Side-chain replacements in a minibinder against a dinitrogenase iron-molybdenum cofactor biosynthesis domain

The binder covered a surface made mostly of loops, rich in arginine and other polar residues, with a little strand and helix alongside. The target was a dinitrogenase iron-molybdenum cofactor biosynthesis domain-containing protein from Chromatiales.

Target sequence: MRIAVSSQNLRTITAHAGKTRRFLIFEVDGAGTPREVEQLELPNGMALHDYHGPDHPLFTSGLDAVVTGSAGSNFVQRLARAGIRVHATSETDPLAALRALAAGEPLPPPVPHEH

Starting binder, 88 residues: QPYDIALIRKDVAELAAKLRKHPAAFERFKERFERAAGVRIPSSDVDRYMSALLELLVSAARNPGSPRENEIVDRFYETMVEVEGEVQ

Predicted structure:
């Protein structure tokens, strides 16, 4: 299972997935163990909010899911059309979030939008 | 995992270059970041502000076990992503 985490600082889960340009890409094995395998950095102007083509790197990276601090409905809908689930959470640690998902445990809900 | 300090310096420098070109975006960044992070940086000049901001972020990033310091770094990246999206 291949999961991207929106992470602008490459350490913690970042909110605003559609505006985020960096993603940590993990593979989760059959035992539910996450392993970081890639870092995806989008050029300026290529965050999903700003680019509408079907060839966007998020759609060509073989993702099953995206984990983020928050995502708008347009982001969720565009990813759903590509068969990619979106999980929004207030969890800030990528490994903790991925271990919870792999275990079938609920993630902490996202912080209400207020910026 | 520790923060990548070199990445923080790069991101601050790139943001500073954008905010020099967009004074309204600088004012929005300053207002939103200080509110979100609960800090005050009194400079109104972009370069002095961003230099002081960098010092704050590097200091915070050197203390990754502190929830308060992690919040400061997280609020910076959240605000940066928001404001960069508005000047595209």
């Amino acid at each position: 299972m291949r999961i991207a985490v929106s992470s602008q600082n490459l350490r913690t889960i970042t909110a605003h997935a559609g505006k985020t340009r960096r993603f940590l890409i993990f593979e989760v094995d059959g035992a539910g163990t996450p392993r970081e395998v890639e870092q995806l950095e989008l050029p300026n102007g290529m965050a999903l909010h700003d680019y509408h083509g079907p060839d966007h790197p998020l759609f060509t990276s073989g993702l099953d899911a995206v984990v983020t601090g928050s995502a708008g409905s347009n982001f969720v809908q565009r990813l759903a059309r590509a068969g990619i689930r979106v999980h929004a959470t207030s969890e800030t640690d990528p490994l903790a979030a991925l271990r919870a998902l792999a275990a079938g445990e609920p993630l902490p809900p996202p912080v209400p939008h207020e910026h | 995992q520790p923060y990548d300090i070199a990445l923080i310096r790069k991101d601050v420098a790139e943001l500073a270059a954008k905010l020099r070109k967009h004074p309204a975006a600088f004012e929005r960044f300053k207002e939103r970041f200080e509110r979100a992070a609960g800090v005050r940086i009194p400079s109104s000049d972009v370069d002095r502000y961003m230099s002081a901001l960098l010092e704050l972020l590097v200091s915070a990033a050197r203390n990754p076990g502190s929830p308060r310091e992690n919040e400061i770094v997280d609020r910076f990246y959240e605000t940066m992503v928001e404001v960069e999206g508005e000047v595209q």

The binder met this surface through its N-terminal loop and its first and fourth helices. All structures and effects on binding were a prediction model's estimates, and none was measured. Each mutant was built on, and compared with, the best design so far, called the incumbent.

1. In this model, changing leucine 7 to glutamine and lysine 10 to tyrosine appeared to weaken binding. In the first helix, Leu7 had packed against target Asn9, Leu10 and Arg22, while Lys10 lay near the similarly charged Arg22. The mutant could not be placed reliably on the target. Losing the leucine's nonpolar surface was a possible cause, though the replacements were not separated. The starting design stayed.

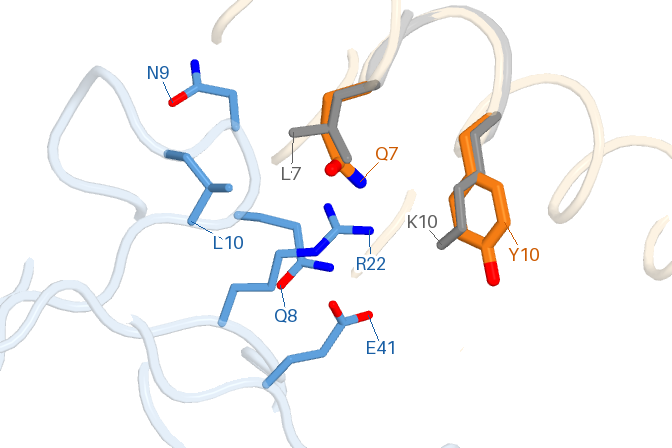
Leucine 7 to glutamine and lysine 10 to tyrosine, overlaid on the earlier pose near target Asn9, Leu10 and Arg22, with old side chains gray, new ones orange and target residues blue. Dashes in these pictures mark polar contacts in a single prediction; some don't hold up in repeat predictions, and the text doesn't count them.

2. The mutant carrying glutamate 82 to lysine and glutamate 84 to aspartate, both in the fourth helix, was predicted to bind about equally well. Lys82 still packed against target His16 but lacked the glutamate's hydrogen bond. Asp84 preserved the salt bridge to target Arg21, suggesting that a shorter acid could serve there. Neither replacement was kept.

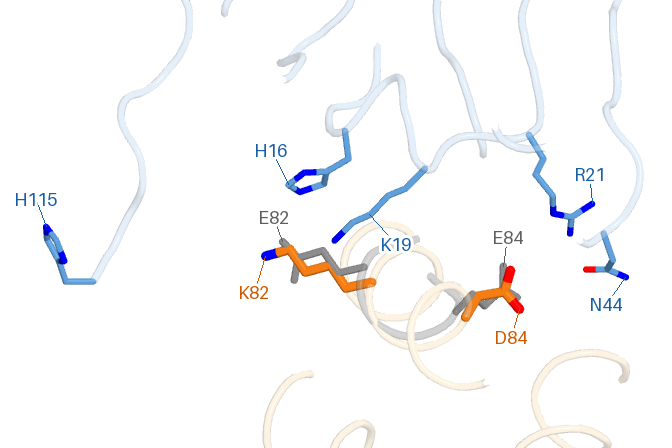
Glutamate 82 to lysine and glutamate 84 to aspartate, with target His16, Lys19 and Arg21.

3. Adding arginine 32 to leucine and methionine 80 to glutamine was expected to tighten binding. Position 32, in the second helix, made no lasting target contact in either form. In the fourth helix, Met80 had rested against target Gln8, and the amide of Gln80 now hydrogen-bonded to it. Salt bridges also appeared from binder Lys10 to target Glu41 and from binder Glu82 to target Lys19. The polar pairing plausibly helped, but Leu32 could have contributed too. This mutant became the incumbent.

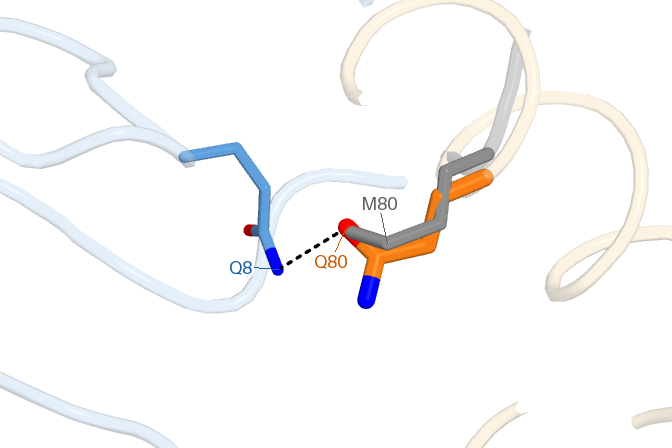
Methionine 80 to glutamine, with target Gln8.

4. In the model, lysine 10 to glutamate with glutamate 84 to valine left a poorer binder. Lys10 had bridged to target Glu41 and Glu84 to target Arg21, whereas neither new side chain held a contact. Removing the like charge beside target Arg22 apparently did not compensate. The incumbent stood.

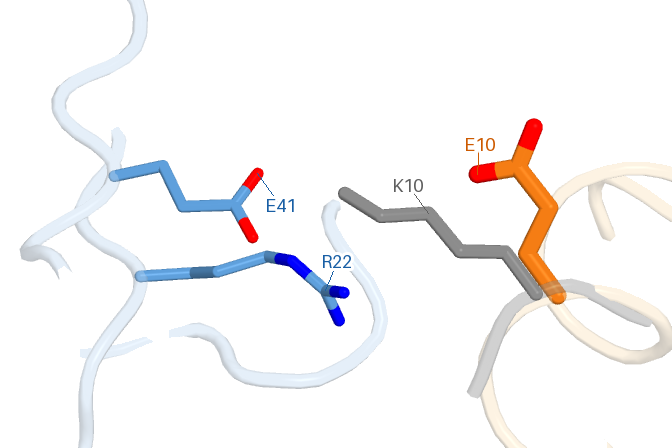
Lysine 10 to glutamate, with target Arg22 and Glu41.

5. The mutant with asparagine 70 to glutamine and valine 81 to serine probably bound less well, by prediction. Both sites lay in the fourth helix, and position 70 only grazed target Arg11 either way. Val81 had nestled against target Gln8, His16 and Lys19, but the smaller, polar serine merely brushed Gln8 and Lys19. Lost packing seemed the likelier cause, and the pair was dropped.

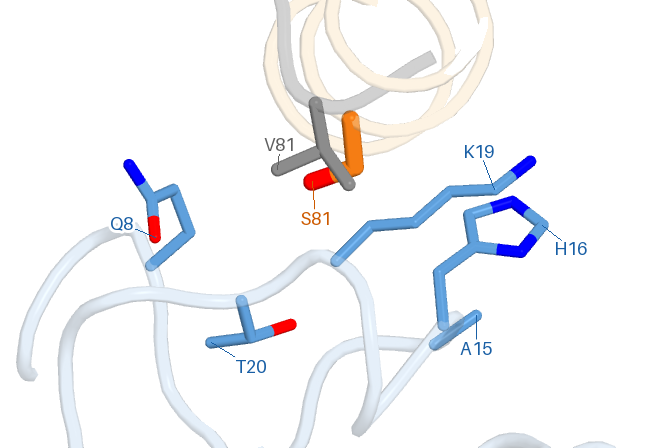
Valine 81 to serine, with target Gln8, His16 and Lys19.

6. Changing tyrosine 77 to phenylalanine was predicted to strengthen binding. Both rings packed from the fourth helix against target Gln8 and Asn9, and binder Val81 lost its contact with target His16, so the contacts did not explain the gain. Perhaps the hydroxyl had been shielded from water without finding a partner. Phe77 was carried forward.

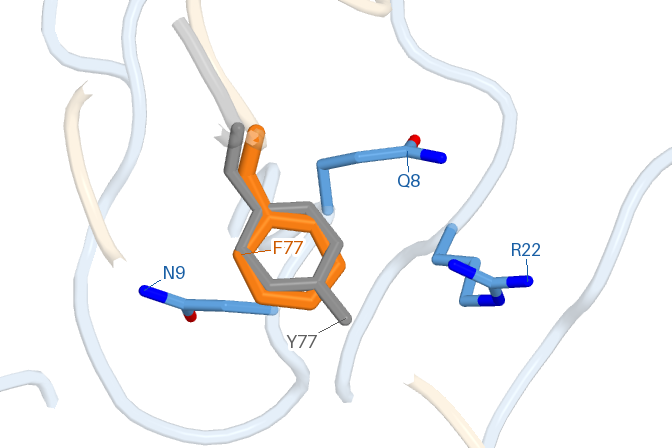
Tyrosine 77 to phenylalanine, with target Gln8 and Asn9.

7. In this model, aspartate 11 to glutamate with phenylalanine 77 to arginine appeared to leave the binder far worse at binding. Asp11, in the first helix, had formed a salt bridge with target Arg22, and Phe77 had lain against target Gln8 and Asn9. The binder took a different pose, in which neither new residue held a contact. Either replacement could have dislodged it, and neither was retained.

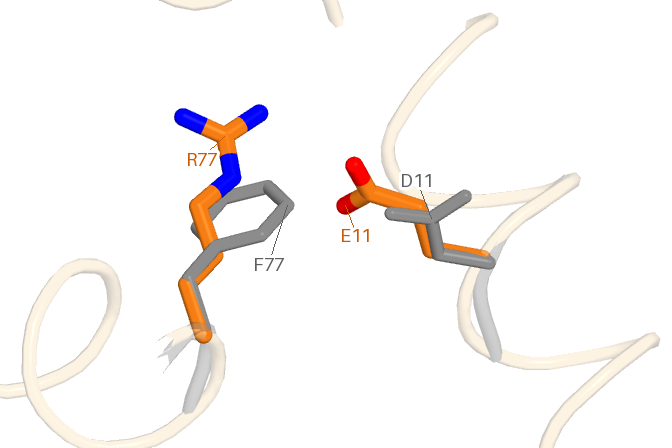
Phenylalanine 77 to arginine and aspartate 11 to glutamate, with the old binder overlaid on the new pose and no target residue near enough to draw.

8. The glutamate 84 to arginine mutant was predicted to bind much more weakly. The salt bridge to target Arg21 gave way to two positive charges close together. Arg84 hydrogen-bonded to target Asn44, but binder Lys18 lost its bond to that residue, and binder Gln80 lost its bond to target Gln8. With the aspartate and valine mutants, this suggested a need for negative charge here. Glu84 stayed.

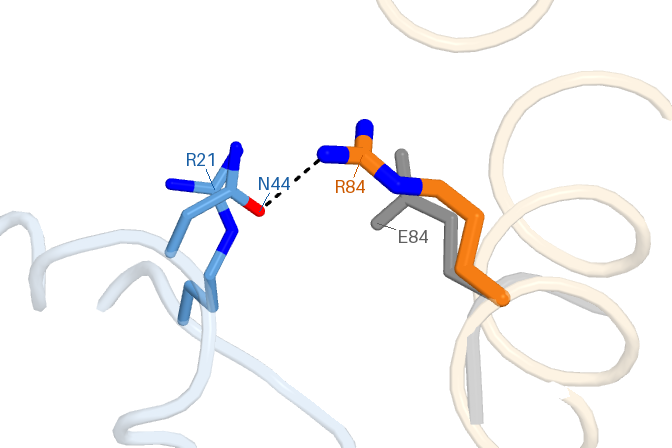
Glutamate 84 to arginine, with target Arg21 and Asn44.

9. Adding lysine 18 to valine and glutamate 71 to leucine made little difference to computed binding. Lys18, in the first helix, had hydrogen-bonded to target Asn44, which valine only skimmed. Position 71, in the fourth helix, had no stable target contact before or after. That hydrogen bond seemed dispensable, at least in this pairing. The incumbent was unchanged.

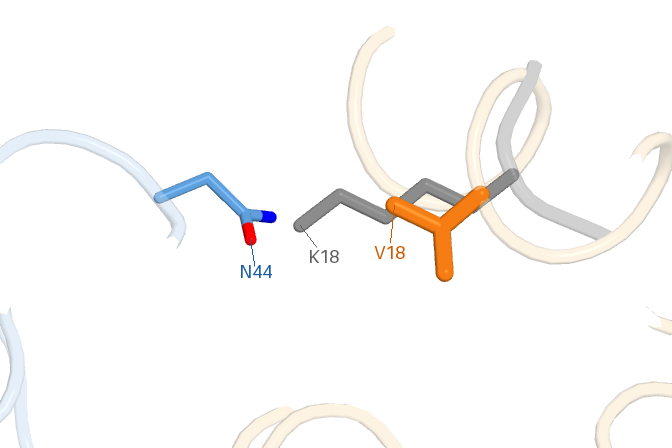
Lysine 18 to valine, with target Asn44.

10. In the model, tyrosine 3 to tryptophan with glutamine 80 to methionine reduced binding. Tyr3, in the N-terminal loop, had packed against and hydrogen-bonded to target Arg11. Tryptophan packed against Arg11 and Asn9 without that bond. Met80 likewise kept contact with target Gln8 but lost the hydrogen bond. Packing alone seemed a poor substitute on this polar surface, though the cost could not be apportioned. Both were discarded.

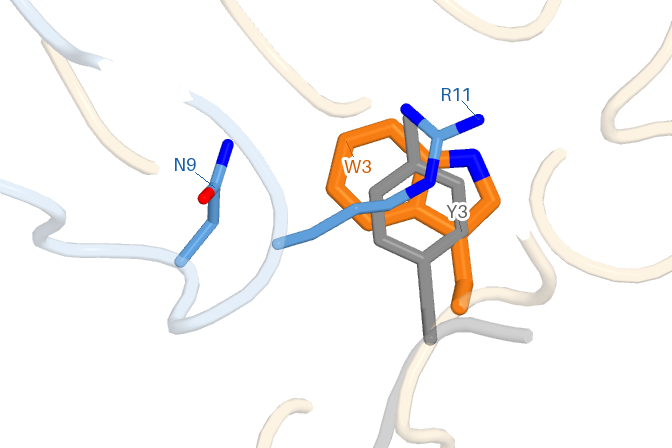
Tyrosine 3 to tryptophan, with target Asn9 and Arg11.

11. The mutant with glutamate 14 to glutamine and glutamine 88 to glutamate was expected to bind less tightly. From the first helix, Glu14 had formed a salt bridge with target Arg21, which neutral glutamine hardly reached. The C-terminal Gln88 had brushed target Asn44, Gly45 and Asp50, while Glu88 held no contact, possibly repelled by Asp50. Either charge change could have mattered, and the incumbent remained.

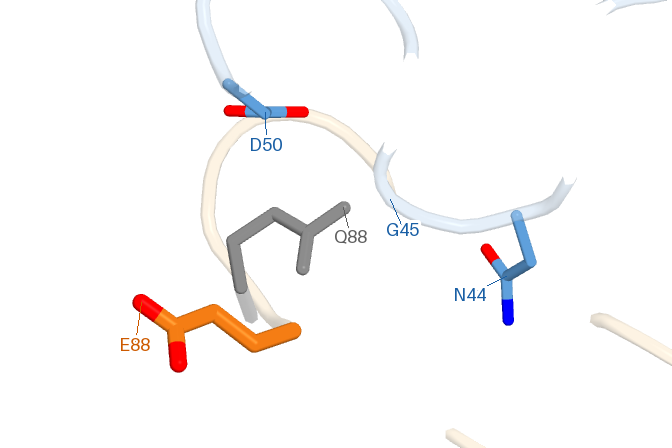
Glutamine 88 to glutamate, with target Asn44, Gly45 and Asp50.

12. Adding asparagine 70 to glutamine and glutamine 88 to arginine lowered predicted binding. Position 70 again only grazed target Arg11, and Arg88 turned a glancing contact into a salt bridge with target Asp50. These contacts did not account for the decline. Gln70 had also appeared in mutant 5, but was never tested alone. The pair was set aside.

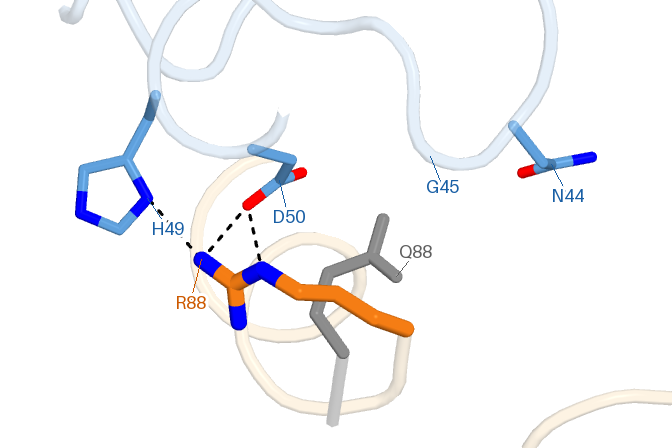
Glutamine 88 to arginine, with target Asn44, Gly45 and Asp50.

13. In this model, aspartate 11 to glutamate on its own appeared to weaken binding greatly. The longer acid kept the bridge to target Arg22, packed against it and also bridged to target Arg21, but came close to the negative target Glu41. Binder Leu7 lost its packing on target Asn9, and binder Gln80 its hydrogen bond to target Gln8. The extra length apparently disturbed the fit more than another salt bridge could repay. Asp11 stayed.

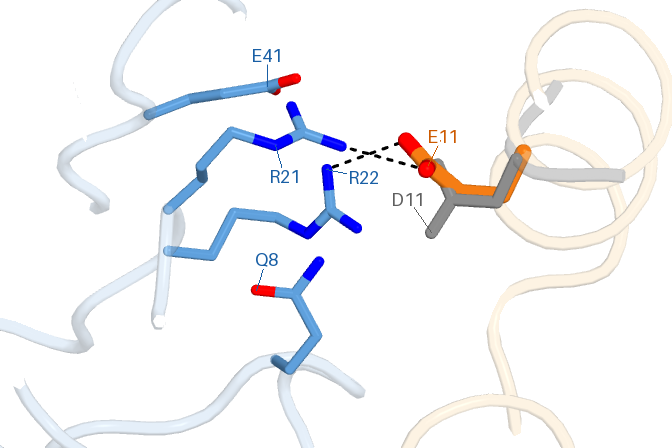
Aspartate 11 to glutamate, with target Arg21, Arg22 and Glu41.

14. The aspartate 11 to lysine mutant was predicted to bind less well. Lysine bridged to target Glu41 but placed a positive charge beside target Arg22. The pose shifted, and binder Gln1 and Tyr3 lost their hydrogen bonds to target Arg11, although other contacts formed at target Asn9 and Arg11. Longer side chains of both charges had now fared worse, implying that size mattered here. Aspartate was retained.

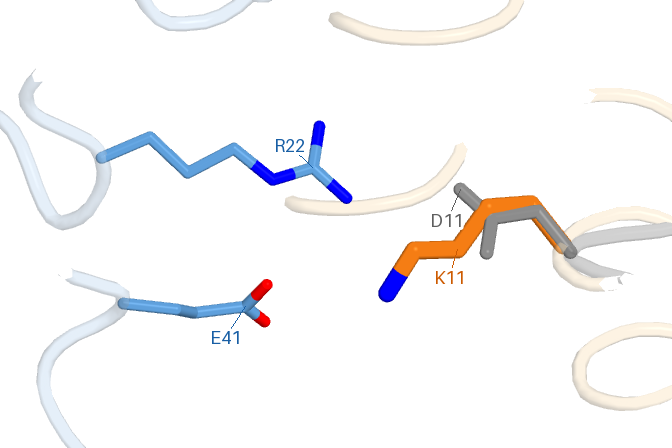
Aspartate 11 to lysine near target Arg22 and Glu41, with the old binder overlaid on the new pose.

15. Adding glutamate 82 to glutamine and glycine 85 to aspartate was expected to make binding tighter. Gln82 gave up the salt bridge to target Lys19 and packed against target His16. Further along the fourth helix, Gly85 had only just reached target Asp50. Asp85 took over the Lys19 bridge, and both hydrogen-bonded to and packed against target His49. Binder Val81 also regained target His16. Moving the acid along the helix plausibly let it serve both partners. The pair entered the incumbent together.

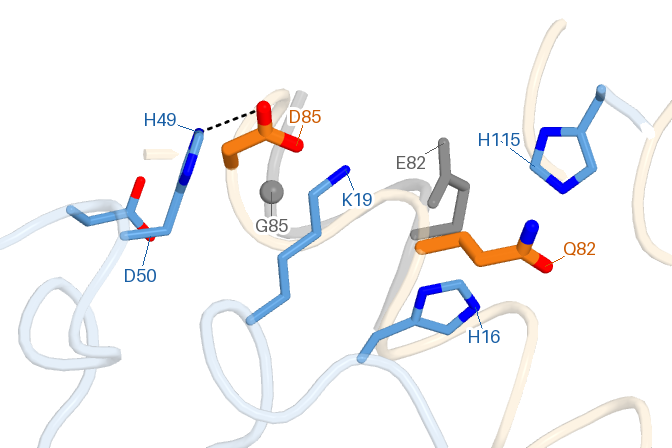
Glycine 85 to aspartate and glutamate 82 to glutamine, with target His16, Lys19, His49 and Asp50.

16. In the model, lysine 10 to arginine left binding about the same. Arginine kept both the salt bridge to target Glu41 and the like-charge approach to target Arg22, so either base seemed adequate. Lys10 was kept.

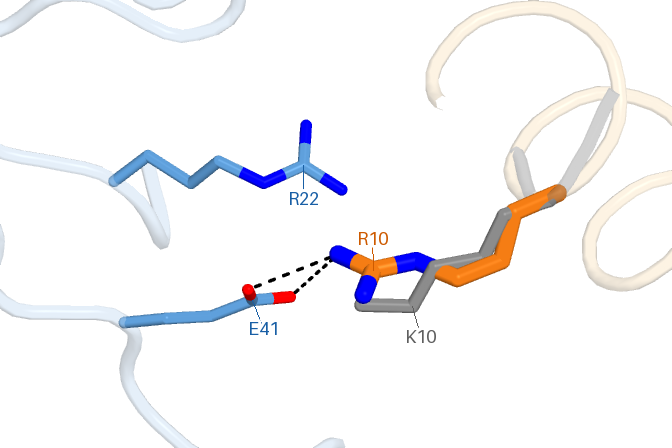
Lysine 10 to arginine, with target Arg22 and Glu41.

The best design was mutant 15, which carried Leu32, Phe77, Gln80, Gln82 and Asp85. It had a confidently modelled interface and was predicted to bind far better than the start.

Final binder: QPYDIALIRKDVAELAAKLRKHPAAFERFKELFERAAGVRIPSSDVDRYMSALLELLVSAARNPGSPRENEIVDRFFETQVQVEDEVQ

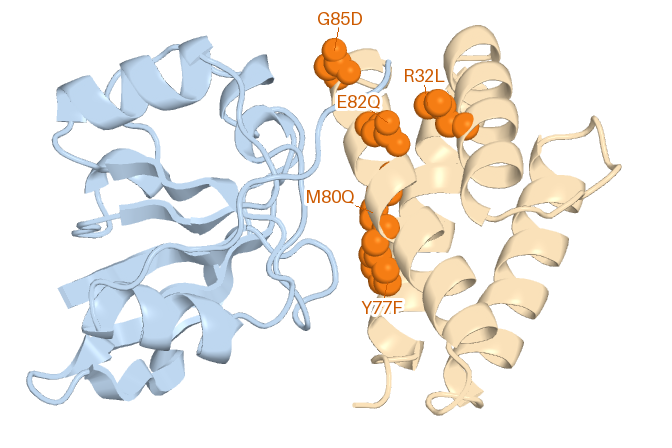
The final complex, with the target pale blue, the binder pale orange and side chains that differ from the start as orange spheres.

The predictions favored well-placed acids facing the target's basic residues. The clearest cases were a short aspartate at binder position 11 against target Arg22 and an acid at 84 against target Arg21. Among binder residues, phenylalanine at 77 was also preferred over tyrosine for packing on target Gln8 and Asn9, and either base suited position 10, opposite target Glu41.

Evidence from paired replacements was less certain. It favored binder Glu14 at target Arg21, and binder Asp85 at target Lys19 and His49, accompanied by Gln82. It also supported nonpolar packing from binder Leu7 and Val81, and hydrogen bonds from binder Tyr3 and Gln80 to target Arg11 and Gln8.

The predictions argued against lengthening position 11, putting a positive charge at 84, or giving up close packing for polar side chains. An extra salt bridge was no guarantee of better predicted binding, particularly when it came at the expense of existing contacts.